# A nanobody against chloroplast ribosomal protein uL22c

A phenylalanine sat on a helix of the target, beside a methionine and an isoleucine, offering a binder an aromatic ring among nonpolar neighbours. The target was large ribosomal subunit protein uL22c from the diatom Nitzschia, and the binder was a nanobody of 118 residues. Every structure and every verdict on binding here came from computation, with no experiment behind it.

Target sequence: MMTQQYYKAIIKYVKMSPLKIRRVINQIRGCSYENALMIIRFLPYRATKPIWKLINSAVANAVYQKKLDKKKLFITQIFVNEGPKLKKLRFRAKGKTNKVLKPTSHITIALKEQI

Starting nanobody: QVQLVESGGGLVQAGGSLRLSCVVSGSISGRYIMGWYRQAPGKQRELVAAIPYRGEIYYVDSVKGRFTISKDNAKKTVYLQMNSLKPEDTADYFCNLRRLLDYPTQVWGQGTQVTVSS

This is the structural model for those sequences.
């Protein structure tokens, strides 16, 4: 392989379950940068927004910090892990509150140049 | 199984036009994207244009305004109209079908060569 450099990034505490994240990242694993963005445009899922932002941020940093060629980048790894559940209070009549647990996710992406 | 067969490639002078066809055999249902990709010698295969089962057509910037992707559902055919061809458009052109499943699958055609001379 001509280049040994790659770029890895993680976004933590995304307020969405890992299942919802996996529906999107499974579509784009192994795709080129441009192909991944094309596929994401056609998916009707809410998870597309944070993943779009992650991909664009990771690519920009890969170009800026590692001098990688944007046109040659592909997603070598992308996966999601469960984060901590966040407690949220729900106000009710009579001054009582309920605790609701909201899932979070951590998304990791690795980009590499393809020769 | 689904199979894709491309046709319409050839040699053309710069500024000329070609129309590529991709005939689909088999049944397609559900969520999918059909597209055209190209690969020049020594280069990566790159997206050119895509047409989804539903929604907006997509073009890469380098072909926008010159290329038009379309489909004919009755003939099970996807077309790529290529106008104002440039030498840098020279490549093998491949039809692709991607099913948007939890574990997506792809089908590729064998390709059709487009050569644009100066």
């Amino acid at each position: 392989m001509m280049t040994q450099q790659y770029y890895k990034a993680i976004i933590k505490y995304v307020k969405m379950s890992p299942l919802k994240i996996r529906r999107v990242i499974n579509q784009i694993r192994g795709c080129s940068y441009e192909n991944a963005l094309m596929i994401i445009r056609f998916l009707p899922y809410r998870a597309t927004k944070p993943i779009w932002k992650l991909i664009n941020s990771a690519v920009a940093n890969a170009v800026y910090q590692k001098k990688l060629d944007k046109k040659k980048l592909f997603i070598t790894q992308i996966f999601v892990n469960e984060g901590p559940k966040l407690k949220k209070l729900r106000f009710r009549a009579k001054g009582k509150t309920n605790k609701v647990l909201k899932p979070t996710s951590h998304i990791t992406i690795a980009l590499k140049e393809q020769i | 199984q689904v199979q894709l067969v491309e046709s319409g490639g050839g040699l053309v002078q710069a500024g000329g036009s070609l129309r590529l066809s991709c005939v689909v055999s088999g049944s397609i249902s559900g969520r999918y994207i059909m597209g055209w990709y190209r690969q020049a010698p020594g280069k990566q295969r790159e997206l050119v244009a895509a047409i989804p089962y539903r929604g907006e057509i997509y073009y890469v910037d380098s072909v926008k305004g010159r290329f038009t992707i379309s489909k004919d559902n009755a003939k099970k055919t996807v077309y790529l109209q290529m106008n104002s061809l440039k030498p840098e458009d020279t490549a093998d052109y491949f039809c692709n079908l991607r099913r948007l499943l939890d574990y997506p699958t792809q089908v590729w055609g064998q390709g059709t060569q487009v050569t644009v001379s100066s």

Residues are numbered sequentially along each chain, without an antibody numbering scheme. Each variant was made from, and compared with, the best design at that point, called the parent.

## The surface around the target's F42

The first variant carried I33N in the binder's CDR1, where isoleucine had rested against the target's M38, I39 and F42. The change was predicted to impair binding severely, and the complex could no longer be modelled with confidence. A polar amide probably suited this greasy patch poorly, since burying it costs hydrogen bonds to water.

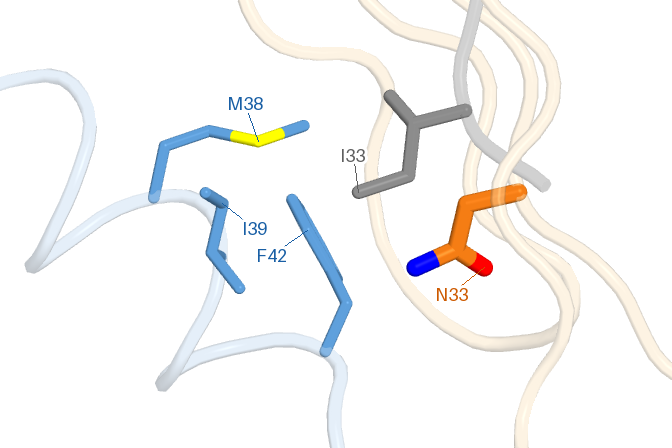
I33N beside M38, I39 and F42, with the old side chain gray, the new one orange and the target's residues blue. Dashes in these pictures mark polar contacts in a single prediction; the text follows the consensus of the predictions, so the two can differ.

P52D replaced a CDR2 proline that lay against the target's F42. The predicted effect was strongly positive, and this variant became the parent. Aspartate kept the contact, while the binder's A50 and E56 also reached F42 and its R54 formed a hydrogen bond to that residue's backbone. The benefit may have come from letting the whole loop settle around the phenylalanine.

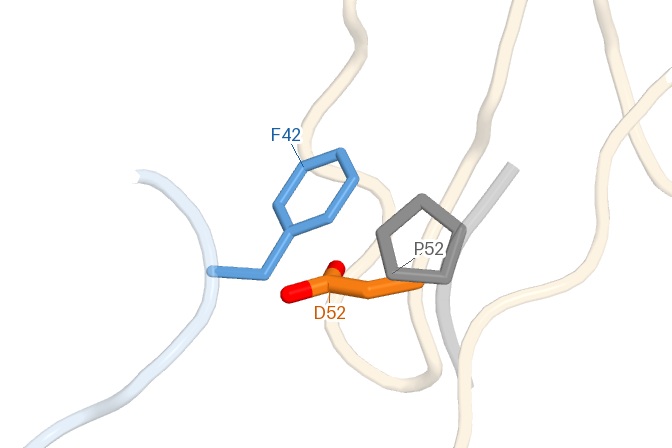
P52D and the target's F42.

Next came A50N, at a CDR2 alanine touching the target's M38 and F42. It was predicted to impair binding greatly, leaving no reliable placement of the nanobody. Asparagine was probably too large or too polar for a space that had held a methyl group.

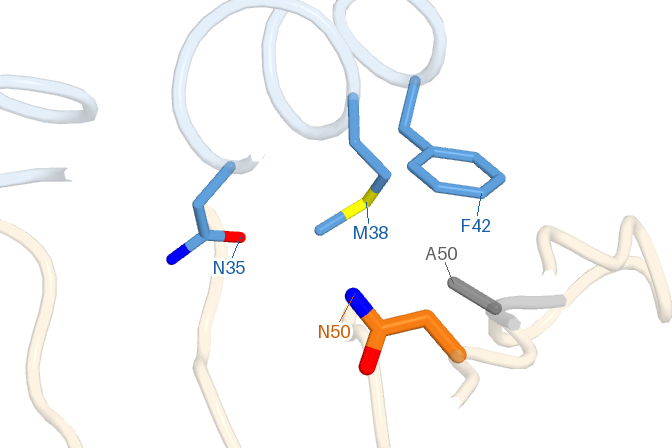
A50N with the target's N35, M38 and F42.

The neighbouring I51F changed a residue that only grazed the target's F42. Its predicted effect was negative. The new ring stayed just as marginal, and the binder's A50 lost touch with F42, suggesting that the extra bulk shifted the loop.

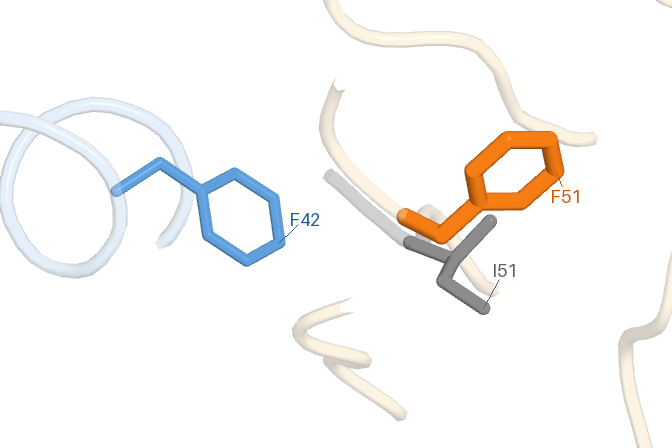
I51F near the target's F42.

Y58K altered a CDR2 tyrosine that lay across the target's M38, R41 and F42 and hydrogen-bonded to E34. Binding was predicted to be impaired. Lysine still touched M38, R41 and F42, but lost the E34 bond and put a positive charge near R41, a likely source of repulsion. The binder's D102 gained a backbone bond to N26, while its I33 lost M38 and I39 and its Y37 lost a bond to N35.

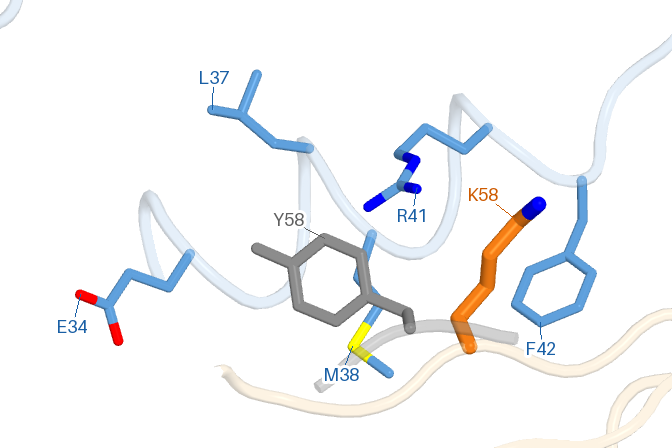
Y58K among the target's E34, L37, M38, R41 and F42.

Y58H put a smaller ring in place of the same tyrosine. Here the predicted effect was negative. Histidine contacted the target's M38 and F42 and hydrogen-bonded to R41, but did not bond to E34. Both replacements thus suggested that tyrosine was useful for pairing a broad ring with a hydroxyl that could reach the glutamate.

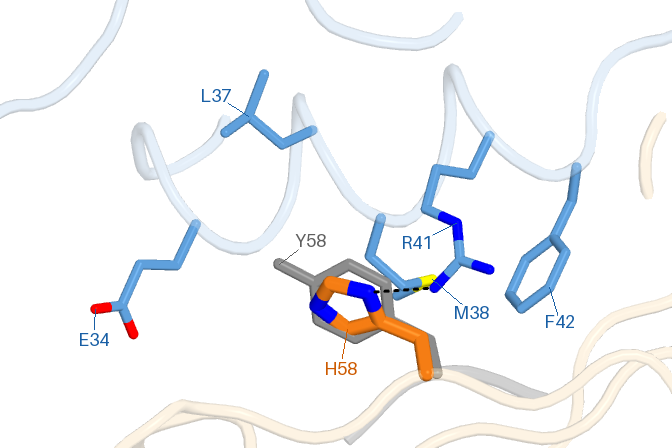
Y58H among the target's E34, L37, M38, R41 and F42.

## CDR3 and the central patch

In CDR3, P104Y replaced a proline resting on the target's Q27. The variant was predicted to impair binding. Tyrosine found no lasting contact, and although the binder's L101 reached Y45, its I33 lost I39 and its R98 lost a bond to the Q27 backbone. Proline restricts the backbone and may have held the loop in a useful shape.

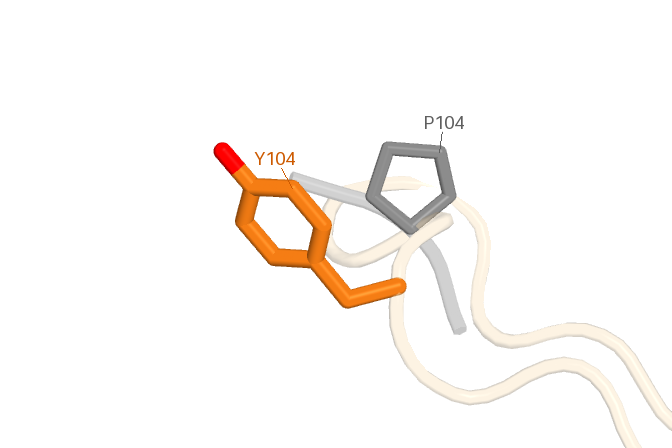
P104Y, with the old binder laid onto the new pose and no target residue near enough to draw.

I33L exchanged the isoleucine on the target's M38, I39 and F42 for its isomer. The predicted effect was negative. Leucine kept M38 and F42 but missed I39, and the hydrogen bonds made by the binder's R54 and Y58 disappeared. Shape apparently mattered here as well as hydrophobicity, since isoleucine branches closer to the backbone.

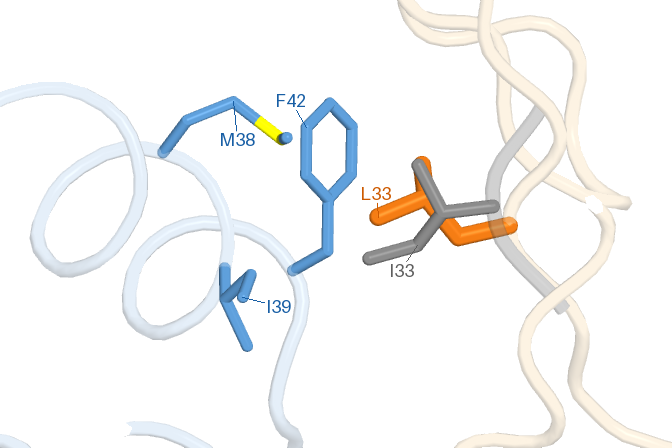
I33L against the target's M38, I39 and F42.

I33H offered those same target residues an imidazole in place of the isoleucine. Binding was predicted to be badly impaired, and no dependable pose emerged. Both polar replacements had fared worse than leucine, consistent with a need for a nonpolar side chain.

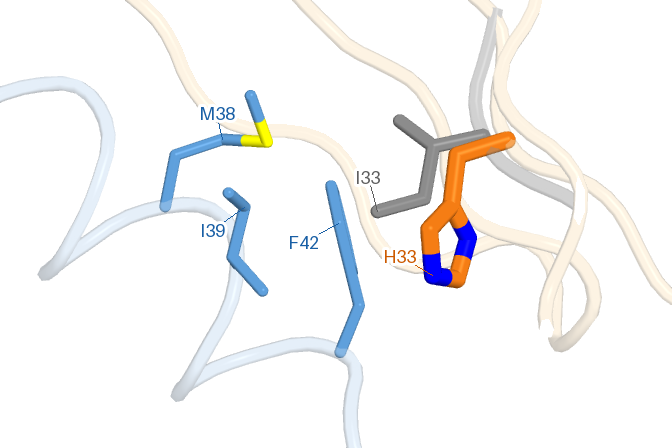
I33H with the target's M38, I39 and F42, the variant laid onto the earlier design's pose.

R98Y changed a CDR3 arginine that touched the target's I39 and hydrogen-bonded to the backbone of Q27. The predicted effect was large and negative. Tyrosine reproduced both interactions, so the local contacts did not explain the result. Farther away, the binder's Y58 lost its bond to E34 and its V60 lost touch with that residue, perhaps because the stiffer side chain tilted the nanobody.

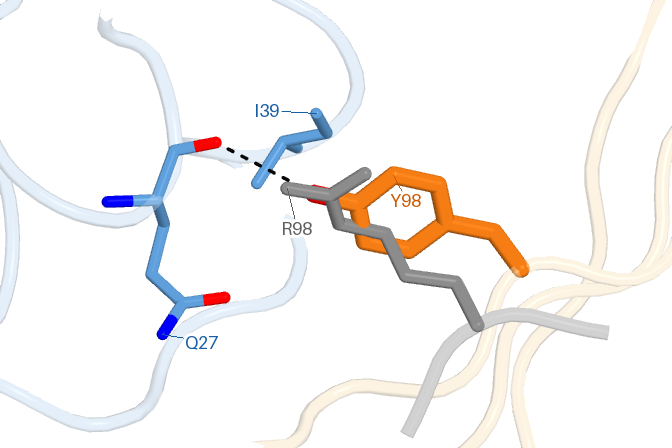
R98Y between the target's Q27 and I39.

## The CDR1 and CDR2 rim

D52V replaced the aspartate lying against the target's F42. It was predicted to impair binding. Valine still touched the ring, but the binder's A50 no longer did, and R54 lost its bond to the F42 backbone. Aspartate had outperformed both proline and valine, so it probably supported the loop's arrangement in a way these nonpolar residues could not.

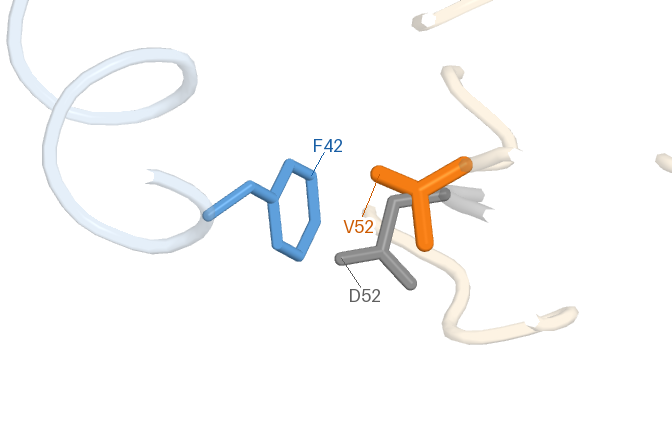
D52V next to the target's F42.

R31V shortened a CDR1 arginine that, in the parent, merely brushed the target's P44 and Y45. A negative effect was predicted. Valine made no consistent contact. The binder's L47 gained E34, but its I33 lost I39, and R54 and R98 lost their bonds to the target's backbone. The arginine may have helped position the loops indirectly.

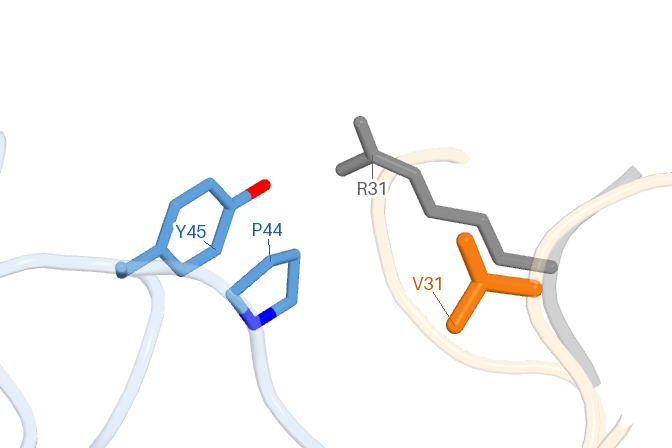
R31V near the target's P44 and Y45.

E56P/I57T changed adjacent CDR2 residues: the glutamate had leaned on the target's F42, while the isoleucine only skimmed R41 and F42. Together they were predicted to improve binding, and both passed into the new parent. Proline kept the F42 contact, threonine remained peripheral, and the binder's A50 lost F42. A stiffer loop might explain the gain, but neither change was tested alone, so neither could be given the credit.

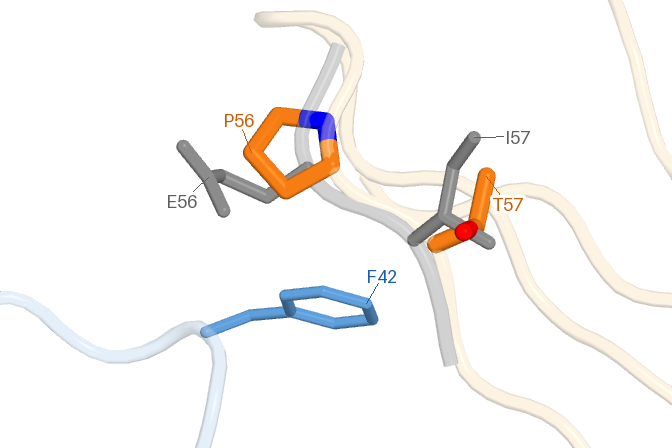
E56P/I57T beside the target's F42.

P56I then replaced that proline where it met the target's F42. The predicted effect was negative. Isoleucine touched F42 as well, so the contacts offered no explanation. Proline's backbone constraint may have been what suited this position.

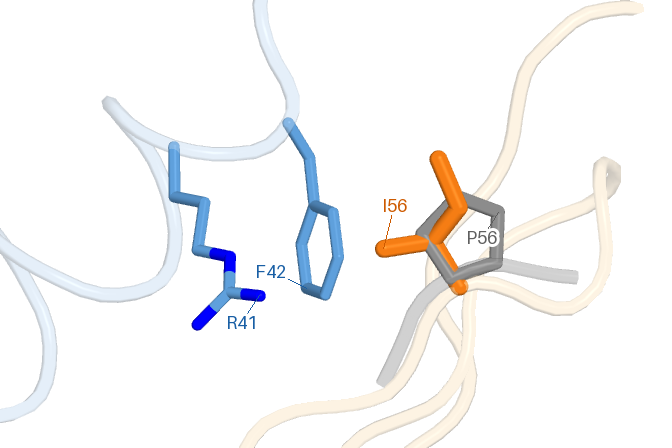
P56I with the target's R41 and F42.

## CDR3 along the target's N26 and Q27

L101I changed a CDR3 leucine whose backbone hydrogen-bonded to the target's Q27. The predicted effect was neutral, and the parent was kept. The bond survived, as might be expected of a main-chain interaction when one side chain is swapped for a similar one.

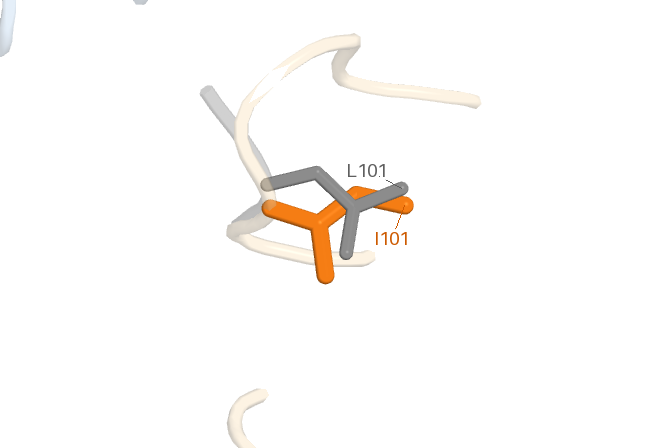
L101I, with no target residue close enough to draw.

P104T replaced the proline that now sat against the target's N26 and Q27. This was predicted to impair binding. Threonine did not hold onto the target, and while the binder's Y103 picked up Q27, its Y58 lost both contact and hydrogen bond with E34. A small replacement had fared like the bulky tyrosine, pointing to proline's geometry more than its size.

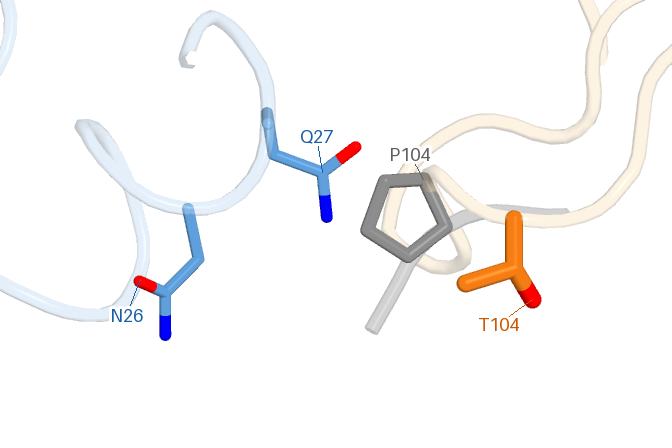
P104T near the target's N26 and Q27.

D102W changed a CDR3 aspartate that had only faint contact with the target's N26 and Q27. The predicted effect was positive, and the variant became the parent. Tryptophan spread over the target's L19, R22 and R23, and its backbone hydrogen-bonded to N26. A broad indole can cover a leucine and the aliphatic stems of arginines, so the gain probably came from extending the interface along this helix.

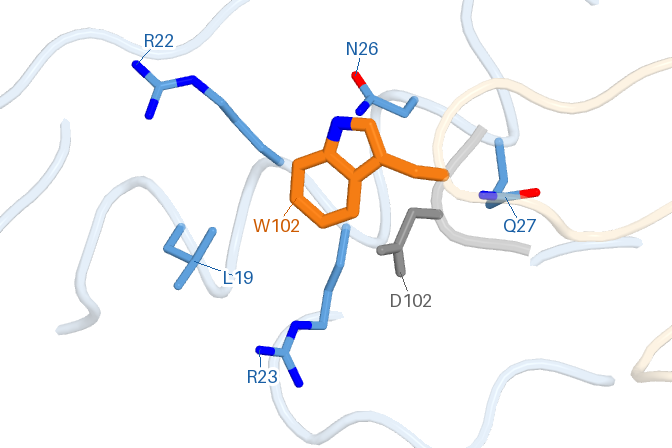
D102W with the target's L19, R22, R23, N26 and Q27.

L100N/P104Q replaced a CDR3 leucine touching the target's Q27 and the proline touching N26 and Q27. The pair was predicted to impair binding sharply. Neither amide kept a stable contact. The binder's A50 regained F42, but its I33 lost I39, L101 lost its bond to Q27 and W102 lost L19. The loop had probably slipped, though the blame could not be divided between the changes.

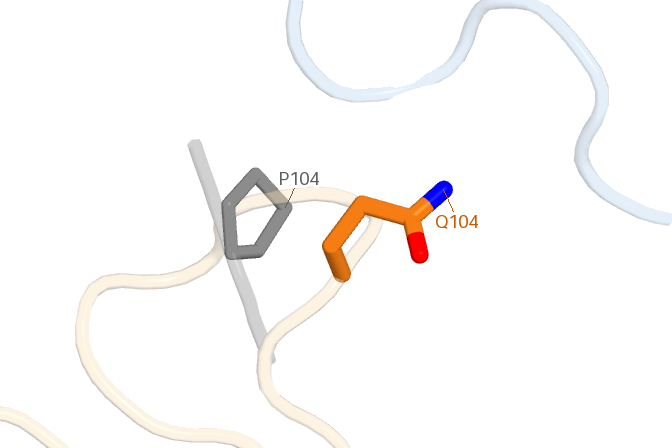
P104Q, with the old binder laid onto the new pose and no target residue within drawing range.

## The whole interface

The best design carried P52D/E56P/I57T/D102W. It was predicted to bind far better than the starting nanobody, and its interface was modelled with confidence.

Final nanobody: QVQLVESGGGLVQAGGSLRLSCVVSGSISGRYIMGWYRQAPGKQRELVAAIDYRGPTYYVDSVKGRFTISKDNAKKTVYLQMNSLKPEDTADYFCNLRRLLWYPTQVWGQGTQVTVSS

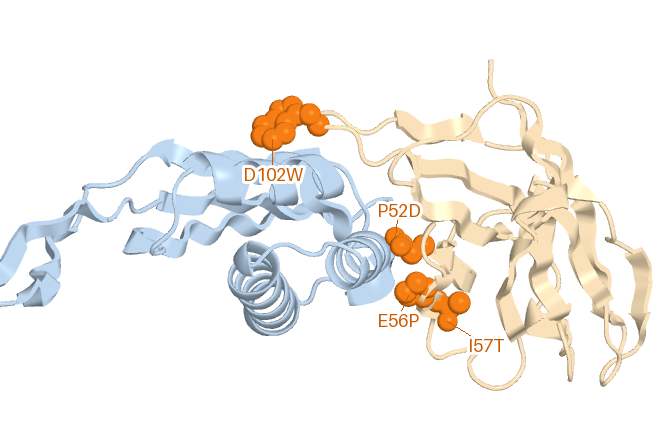
The final complex, with the target pale blue, the binder pale orange and side chains that differ from the start as orange spheres.

The predictions favored a close nonpolar fit on the target's M38, I39 and F42, with isoleucine at binder position 33 and a small alanine at 50. Around F42 they favored aspartate at 52, which accompanied a hydrogen bond from the binder's R54, and proline at 56, carried with threonine at 57. Tyrosine at 58 covered this helix while bonding to E34. The framework's Y37 and Q44 added bonds to the target's N35 and Q114, though neither was varied.

In CDR3, the predictions favored arginine at 98 beside the target's I39, proline at 104 against N26 and Q27, and a large aromatic tryptophan at 102 over L19, R22 and R23. Position 101 bonded through its backbone and accepted leucine or isoleucine.

They argued against polar side chains at binder positions 33 and 50, a positive charge at 58 beside the target's R41, and replacing the prolines at 56 and 104. Even peripheral residues were not free to change, as R31V and I51F suggested.